# Mutating a nanobody against a DUF306 domain-containing protein

The target was a DUF306 domain-containing protein from Cereibacter changlensis, with this sequence: MTGMPYPKSVSVIRGEERLTGCGGDPLSLLQGDWQVTRLEGMPSSGLTLEVAGDRLAGRSACNRYTTALTLTGETLTVAAPAATRMACPAAAMQTEAAFSALLGRVSGFDLGSDGALLLLGEGKELLRATR

The starting binder was this nanobody, numbered sequentially rather than by an antibody scheme: QVQLVESGGGVVQTGDSLMLSCTVSGHISSNALMGWFRQTPRKQREFVAAIYRDDGFTIYGNSVKGRFTVSRDNAKNMVYLRMNSLKPEDTAVYFCAVKQGDGFSGFYRGKLAYWGQGTQVTVSS

Modelled complex:
């Protein structure tokens, strides 16, 4: 172990021909256009998580939003989003508000055995999405 | 089929501004994503900016946010990239791209997208 140069894993990443490569996109597992199916355990619609690189964008009910993702170790942070501000029906506005607040509580993620994305906060599922 | 033609590239000095244009011909869905990528000789193709055709919402790559502005004119089927405060690092071939339907991740990866031939931008020190 002494004197061994880092980073020896670079060649494995190149052999896999990933678009982002090792060290270029630590968020590779999150990439995709996800539909949110549950928000704090309740079924939901009209919410998307469109992850590309370190950027998160999508629909928040009738509005669009964009924000940044940061993954440090296993900690995922979602920055405060920029969004359009169209007026929506009251139920959609409540869903949008809940979703926006929820993003600020995210601290991690996981992938279910069915391939679903789970966004986590304080060890519990905050939302669930499929692609 | 969709065809894309870029124009407006050239040689400029550090700090200059430049505007690229992209003419889009063919049928484009109302919810299409349109935008720009760039390629340097030593790096993979880099996402620059995107705009949603239907509502004009924009997304920028980290290296250009605050300096570049993407816009569109749906009546003319045009996509634009205004580049301010240019740096030598912005030297690249710039490609216009369109993806039918929304889905930013699909656009970002370039799958199911139409591409122009590119226009060279060179920023001298």
């Amino acid at each position: 172990m002494t004197g061994m140069p880092y980073p020896k894993s670079v060649s494995v990443i190149r052999g896999e021909e990933r678009l982002t490569g090792c060290g270029g996109d630590p968020l590779s597992l999150l990439q995709g256009d996800w539909q949110v199916t549950r928000l704090e355990g309740m079924p939901s619609s009209g919410l998307t998580l469109e992850v590309a690189g370190d950027r998160l964008a999508g629909r928040s009910a009738c509005n669009r939003y964009t924000t940044a993702l940061t993954l440090t170790g296993e900690t995922l942070t979602v920055a405060a989003p920029a969004a359009t501000r169209m007026a929506c029906p009251a139920a959609a506005m409540q869903t949008e508000a809940a979703f926006s607040a929820l993003l600020g509580r995210v601290s991690g993620f996981d992938l279910g055995s069915d391939g679903a994305l789970l966004l986590l906060g304080e060890g519990k599922e905050l939302l669930r999405a499929t692609r | 089929q969709v065809q894309l033609v870029e124009s407006g590239g050239g040689v400029v000095q550090t700090g200059d501004s430049l505007m690229l244009s992209c003419t889009v011909s063919g049928h484009i869905s109302s919810n299409a994503l349109m935008g720009w990528f760039r390629q340097t000789p030593r790096k993979q193709r880099e996402f620059v900016a995107a705009i949603y055709r239907d509502d004009g919402f924009t997304i920028y790559g980290n290296s250009v946010k605050g300096r570049f502005t993407v816009s569109r004119d749906n009546a003319k089927n045009m996509v634009y990239l205004r580049m301010n405060s240019l740096k030598p690092e912005d030297t690249a071939v710039y490609f216009c791209a369109v993806k039918q339907g929304d889905g930013f991740s699909g656009f970002y990866r370039g799958k199911l997208a139409y591409w122009g031939q590119g226009t060279q931008v060179t920023v001298s020190s």

All structures and binding effects described here were predicted by computer, and none was measured.

## Variant 1: I to Y at position 59 and D to P at position 102

In the binder's CDR2, I59, which only grazed target R55, A57 and T66, became Y. In CDR3, D102, which formed a salt bridge with target R64, became P. The pair ranked worse than the starting design and was dropped.

Y59 packed against target A57, while P102 made no steady contact. Elsewhere, binder Y52 gained a hydrogen bond to target R64 and binder F104 gained packing on target E50. Binder F57, N62 and F104 lost contacts with target A83, D54 and R55, respectively. This variant alone could not show which mutation was responsible.

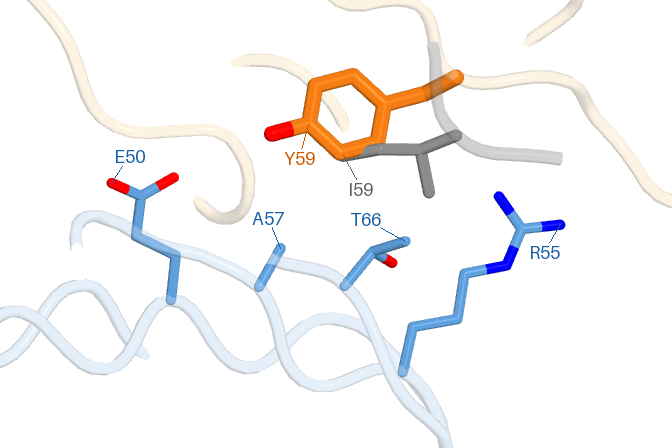
I to Y at position 59 near target E50, R55, A57 and T66, with the old side chain gray, the new one orange and target residues blue. Each close-up shows one of several predicted models, with close polar atoms joined by dashes; some don't hold up in repeat predictions, and the text doesn't count them.

## Variant 2: D to P at position 102

Here the starting design received only the proline, again replacing the aspartate that paired with target R64. The mutation was predicted to be beneficial, and this variant became the current lead.

P102 had no steady target contact, so its contacts did not explain the gain. Proline restricts the backbone and may have favored a useful CDR3 shape. The comparison also pointed to the bulky Y59 as the likely problem in variant 1.

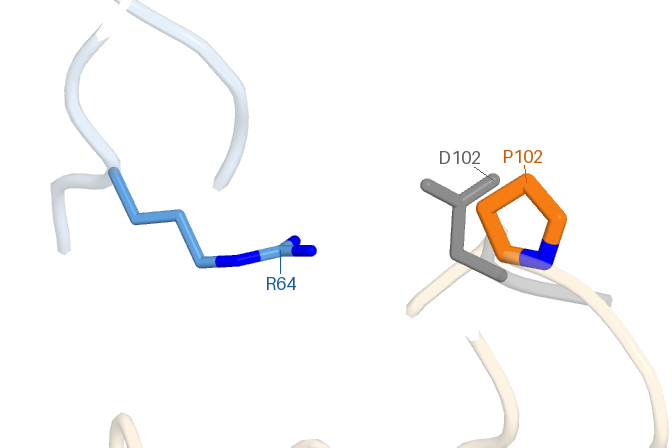
D to P at position 102, shown with target R64.

## Variant 3: F to L at position 104

Binder F104, in CDR3, lay against target E50, A52, R55 and A57, and its backbone hydrogen-bonded to target D33 and E50. Replacing it with leucine gave a large predicted loss, so F104 stayed.

The variant could not be placed on the target with confidence. Leucine is also hydrophobic, but it probably could not cover the same surface as a broad, flat ring.

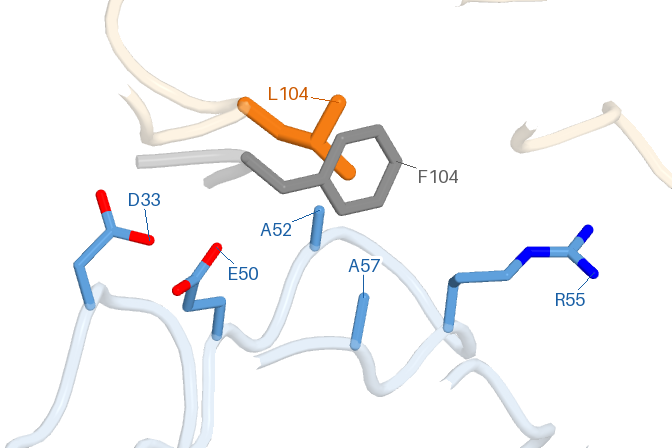
F to L at position 104, overlaid on the earlier design's pose, with target D33, E50, A52, R55 and A57.

## Variant 4: Y to F at position 52

The ring of binder Y52, in CDR2, rested against target R64, and phenylalanine removed only its hydroxyl. This variant ranked far worse than the current lead and was discarded.

F52 still packed on target R64. Binder S105 gained a hydrogen bond to target D33 but lost one to the backbone of target G32. Binder F104 lost its backbone bond to target D33, and binder I59 lost its packing on target R55. The hydroxyl may have helped seat the binder, although the local contacts did not account for so large an effect.

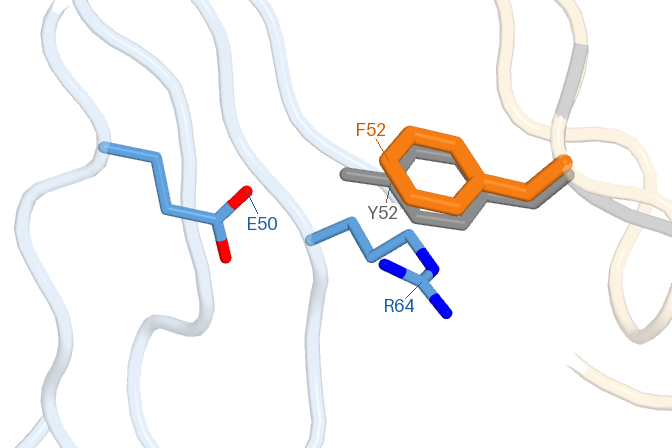
Y to F at position 52, beside target E50 and R64.

## Variant 5: S to Q at position 105

In the current lead, CDR3 residue S105 hydrogen-bonded to the backbone of target G32 and V51 and packed on target G32 and D33. Its own backbone also bonded to target D33. Glutamine here was predicted to be strongly deleterious and was not kept.

Q105 retained that backbone bond and packed on target G32, V51 and A52, but both side-chain hydrogen bonds were gone. Serine holds its hydroxyl close to the main chain, and the longer glutamine probably overshot the same partners.

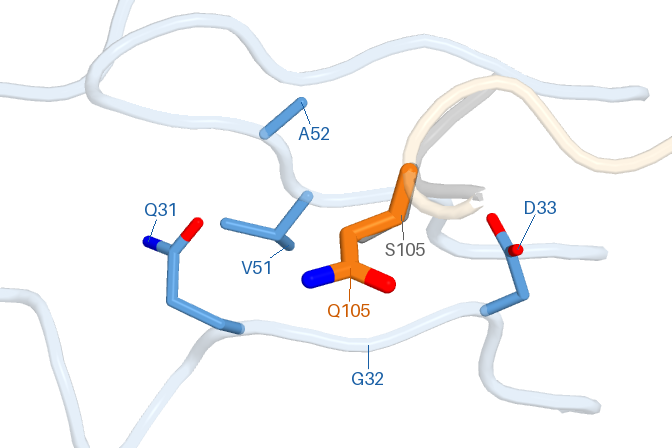
S to Q at position 105, among target Q31, G32, D33, V51 and A52.

## Variant 6: Y to F at position 52 and D to Q at position 55

Both of these CDR2 residues packed against target R64, and binder D55 also formed a salt bridge with it. Changing them to phenylalanine and glutamine produced a large predicted loss, leaving the current lead unchanged.

No reliable binding mode emerged. Glutamine cannot supply the negative charge of a salt bridge, but F52 had already been costly alone, so the effect of Q55 remained uncertain.

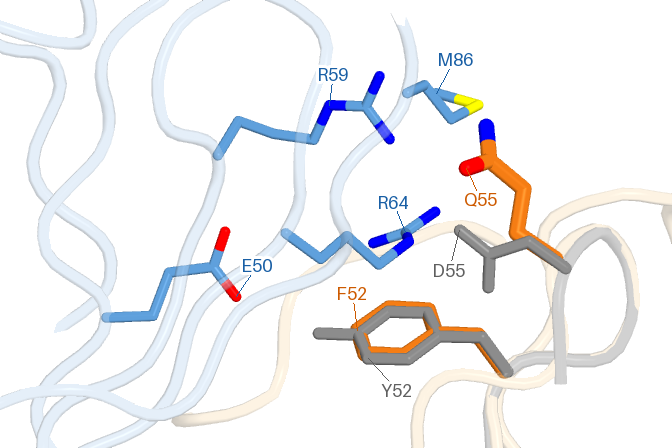
Y to F at position 52 and D to Q at position 55, overlaid on the earlier design's pose, with target E50, R59, R64 and M86.

## Variant 7: D to L at position 55

This time binder D55 alone was changed, trading the carboxylate that met target R64 for a hydrophobic group of similar shape. The variant ranked far worse and was set aside.

Its position on the target was uncertain. The likely cause was the missing charge pair, since leucine can pack against an arginine but offers nothing to its charged tip.

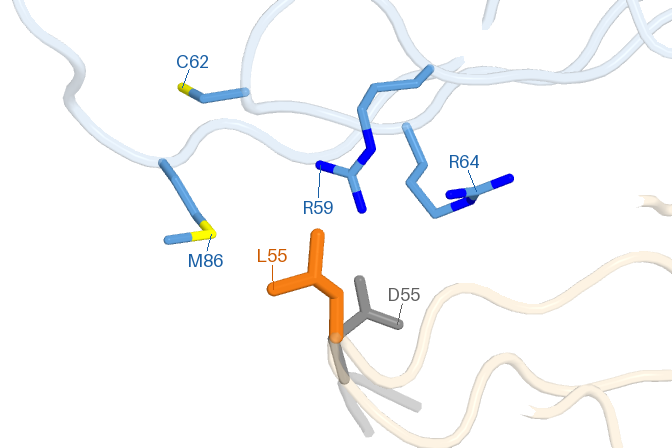
D to L at position 55, near target R59, C62, R64 and M86.

## Variant 8: Y to L at position 108

Binder Y108, further along CDR3, packed against target A52 and G53. Substituting leucine was predicted to be highly deleterious, and the current lead kept its tyrosine.

The modelled complex was too uncertain to yield new contacts. Leucine may have fitted this spot poorly or disturbed the loop.

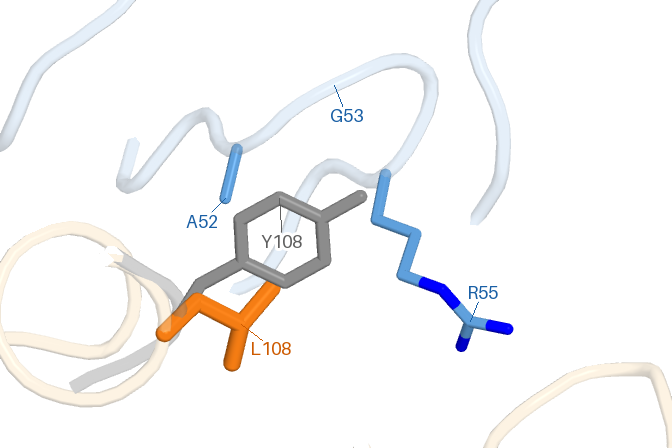
Y to L at position 108, with target A52, G53 and R55.

## Variant 9: Y to V at position 108

The same tyrosine, lying against target A52 and G53, was next replaced with the smaller valine. The result was a predicted gain, and the variant became the current lead, carrying P102 and V108.

V108 touched only target A52, so neither an aromatic ring nor the contact with target G53 appeared necessary. Size alone could not explain the series, because leucine lies between the other two and fared worst. Valine branches next to the backbone, which may have suited the loop's conformation.

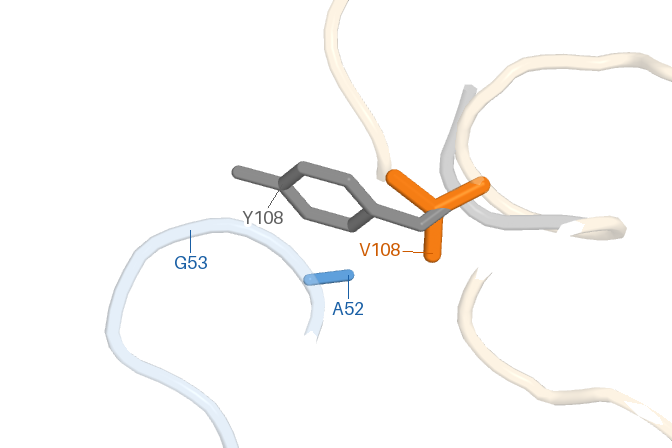
Y to V at position 108, beside target A52 and G53.

## Variant 10: Y to D at position 52 and F to Y at position 57

Binder Y52, which packed on target R64, became aspartate. Binder F57, a CDR2 residue spanning target R64, Y65, T66, A83 and T84, became tyrosine. Together they ranked far worse, and neither was carried forward.

The prediction gave no dependable placement. An acid near an arginine can be favorable, but D52 gave up the ring and added negative charge near target E50. Either mutation could have contributed.

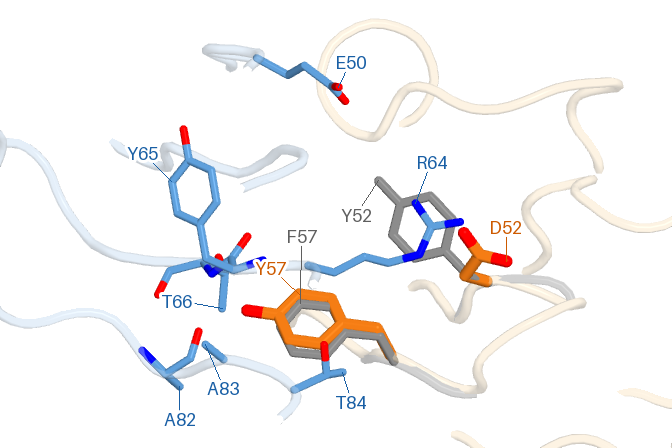
F to Y at position 57 and Y to D at position 52, overlaid on the earlier design's pose, with target E50, R64, Y65, T66, A82, A83 and T84.

## Variant 11: F to Y at position 57

Made alone, this mutation added a hydroxyl to the binder ring that covered target R64, Y65, T66, A83 and T84. It was predicted to be deleterious, and F57 was retained.

Y57 hydrogen-bonded to both the side chain and backbone of target T66, but no longer touched target A83. Binder Y52 gained a hydrogen bond to target E50, and binder D55 a salt bridge with target R59. In the binder's framework, N62 lost its bond to target D54, and K65 moved away from the like-charged target R55.

The new polar contacts perhaps failed to repay the cost of stripping water from the hydroxyl and shifting the ring. The milder loss also suggested that D52 had added to the damage in variant 10.

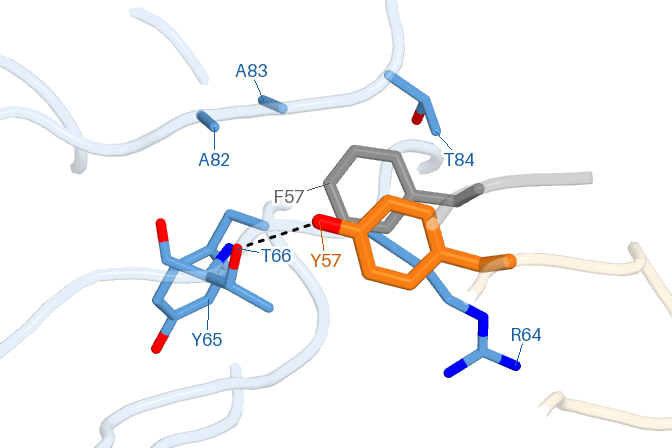
F to Y at position 57, against target R64, Y65, T66, A82, A83 and T84.

## Variant 12: F to L at position 104

Leucine again replaced binder F104, now in a design containing V108, where the ring still covered target E50, A52, R55 and A57. A large predicted loss followed, and the mutation was dropped.

This time the contacts could be read. L104 kept the backbone bonds to target D33 and E50 and the packing on target E50 and A52, but did not reach target R55 or A57. Binder Y52 gained a hydrogen bond to target E50. The missing packing supported the idea that this position needed the ring's full reach.

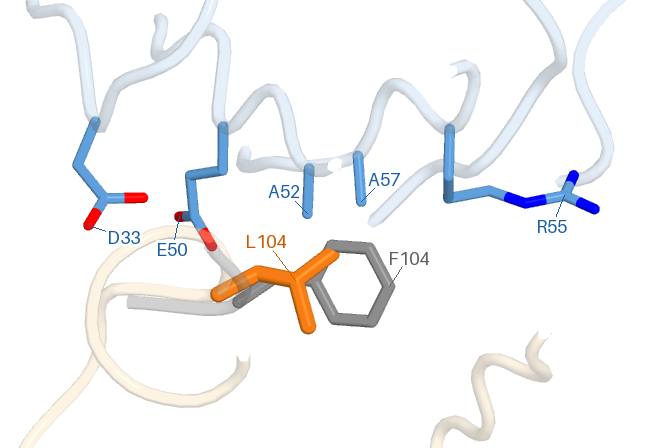
F to L at position 104, with target D33, E50, A52, R55 and A57.

## Variant 13: L to I at position 33 and R to W at position 53

Binder L33 in CDR1 became isoleucine, and binder R53 in CDR2 became tryptophan. Neither original residue touched the target consistently. The variant ranked better and became the current lead, adding I33 and W53 to P102 and V108.

The new residues made no steady contact either, leaving the gain unexplained at the interface. They may have supported the loops, or removing a positive charge may have helped near the target's arginines. Neither was tested alone, so neither could be credited.

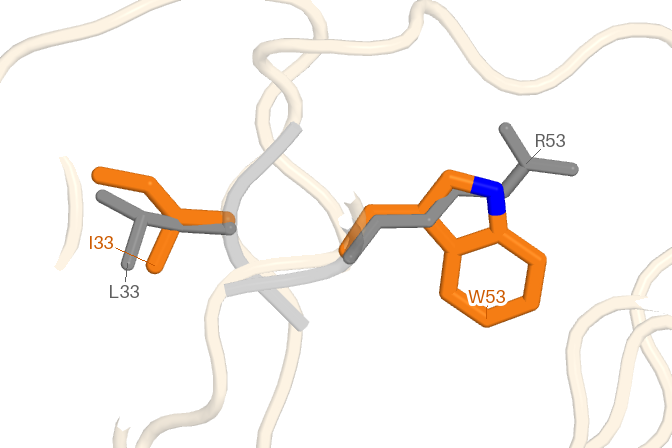
L to I at position 33 and R to W at position 53, with no target residue close enough to be drawn.

## Variant 14: G to R at position 106

Binder G106, in CDR3, hydrogen-bonded through its backbone to target D33. Arginine at this position was predicted to be neutral, and the current lead stayed as it was.

R106 preserved the backbone bond and added both packing and a salt bridge with target D33. Such charge pairs often yield little, and here the cost of displacing water and ordering a flexible side chain may have cancelled the attraction.

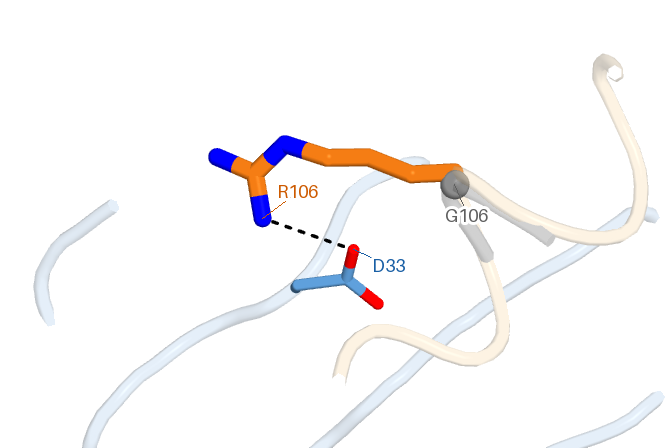
G to R at position 106, beside target D33.

## Variant 15: F to Y at position 57

Tyrosine was tried again in the design carrying I33 and W53, where binder F57 still contacted target R64, Y65, T66, A83 and T84. It ranked worse and was not adopted.

As before, Y57 bonded to the side chain and backbone of target T66 and gave up target A83. Binder I59 also lost its packing on target R55. Two similar results suggested that this patch favored a nonpolar ring over extra hydrogen bonds.

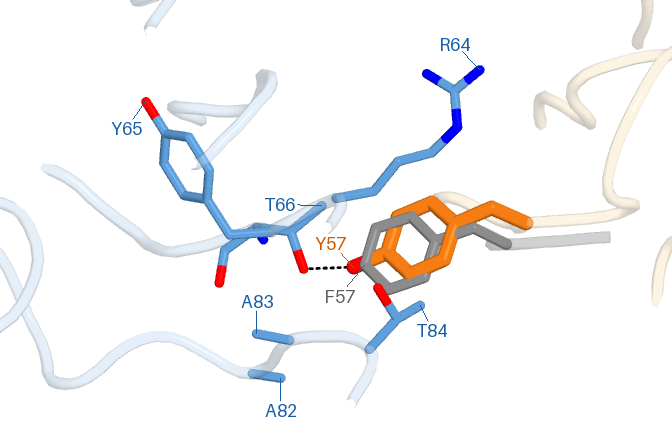
F to Y at position 57, among target R64, Y65, T66, A82, A83 and T84.

## Variant 16: F to R at position 57

Next, arginine replaced the binder ring that lay across target R64, Y65, T66, A83 and T84. The predicted loss was large, so F57 remained.

No trustworthy arrangement of the complex was found. Arginine probably sacrificed the flat packing surface while bringing a positive charge close to target R59 and R64.

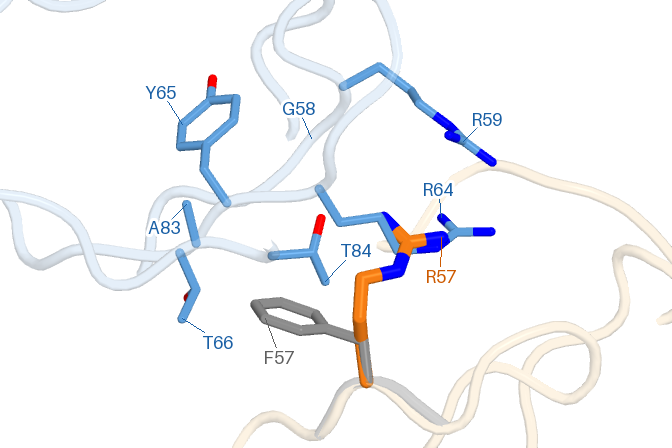
F to R at position 57, overlaid on the earlier design's pose, with target G58, R59, R64, Y65, T66, A83 and T84.

## Variant 17: D to R at position 55

This mutation reversed the charge of binder D55, the salt-bridge partner of target R64. It was predicted to be strongly deleterious and was discarded.

The binder could not be positioned confidently, plausibly because attraction had turned into repulsion. Every variant lacking D55 had now ranked far worse, consistent with a need for negative charge here.

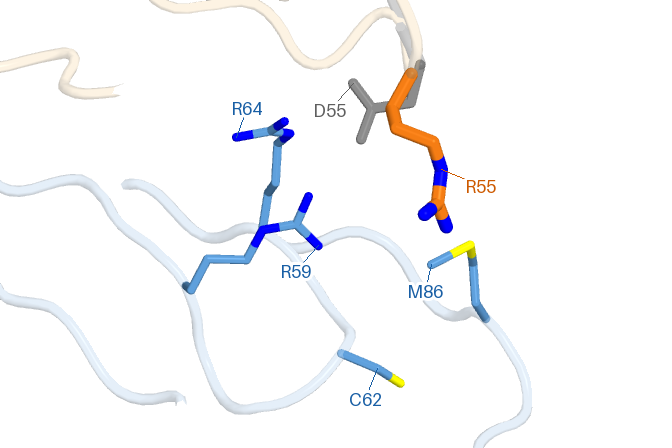
D to R at position 55, overlaid on the earlier design's pose, with target R59, C62, R64 and M86.

## Variant 18: F to P at position 57 and I to V at position 59

Proline replaced binder F57, which covered target R64, Y65, T66, A83 and T84. Valine shortened binder I59, which packed on target R55 and T66. The combination ranked far worse, and the current lead stood.

The binding mode was again unresolved. Proline removed the aromatic ring and a backbone NH, making it the likelier cause, but the two effects were not separated.

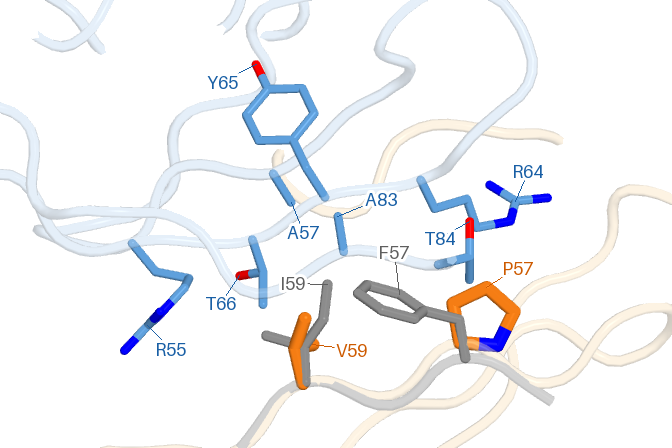
F to P at position 57 and I to V at position 59, overlaid on the earlier design's pose, with target R55, A57, R64, Y65, T66, A83 and T84.

## The final design

The best design overall was variant 13, with this sequence: QVQLVESGGGVVQTGDSLMLSCTVSGHISSNAIMGWFRQTPRKQREFVAAIYWDDGFTIYGNSVKGRFTVSRDNAKNMVYLRMNSLKPEDTAVYFCAVKQGPGFSGFVRGKLAYWGQGTQVTVSS

It carried four mutations: L to I at position 33, R to W at position 53, D to P at position 102 and Y to V at position 108. It ranked far better than the starting design, and its interface was predicted with confidence. Of the four new residues, only V108 steadily touched the target.

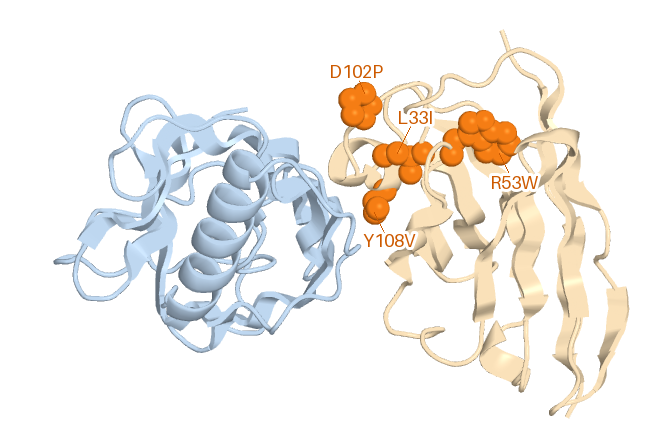
The final complex, with the target pale blue, the binder pale orange and the side chains that differ from the start as orange spheres.

## What this target wants from a binder

The predictions favored two groups of contacts, mostly on the target's strands. In CDR2, binder Y52, D54, D55 and F57 surrounded target R64. The preferred side chains were tyrosine with its hydroxyl at position 52, an acid at 55, and a nonpolar aromatic ring at 57 reaching target Y65, T66, A83 and T84. Binder D54 supplied another salt bridge but was never varied. Binder I59 packed on target R55 and T66, where tyrosine appeared unfavorable.

In CDR3, the predictions favored phenylalanine at position 104 across target E50, A52, R55 and A57, and a short hydroxyl side chain at 105 bonding to the backbone of target G32 and V51. The binder's backbone at positions 104 to 106 bonded to target D33, with either glycine or arginine tolerated at 106. Valine at 108 and proline at 102 were both preferred to the original residues.

The changes to avoid, by these predictions, were replacing the aromatic residues at binder positions 52, 57 and 104, removing the charge at 55, lengthening the side chain at 105 and placing leucine at 108. Added hydrogen bonds and salt bridges did not reliably improve the ranking, and the predicted gains came from mutations that left the central contacts in place.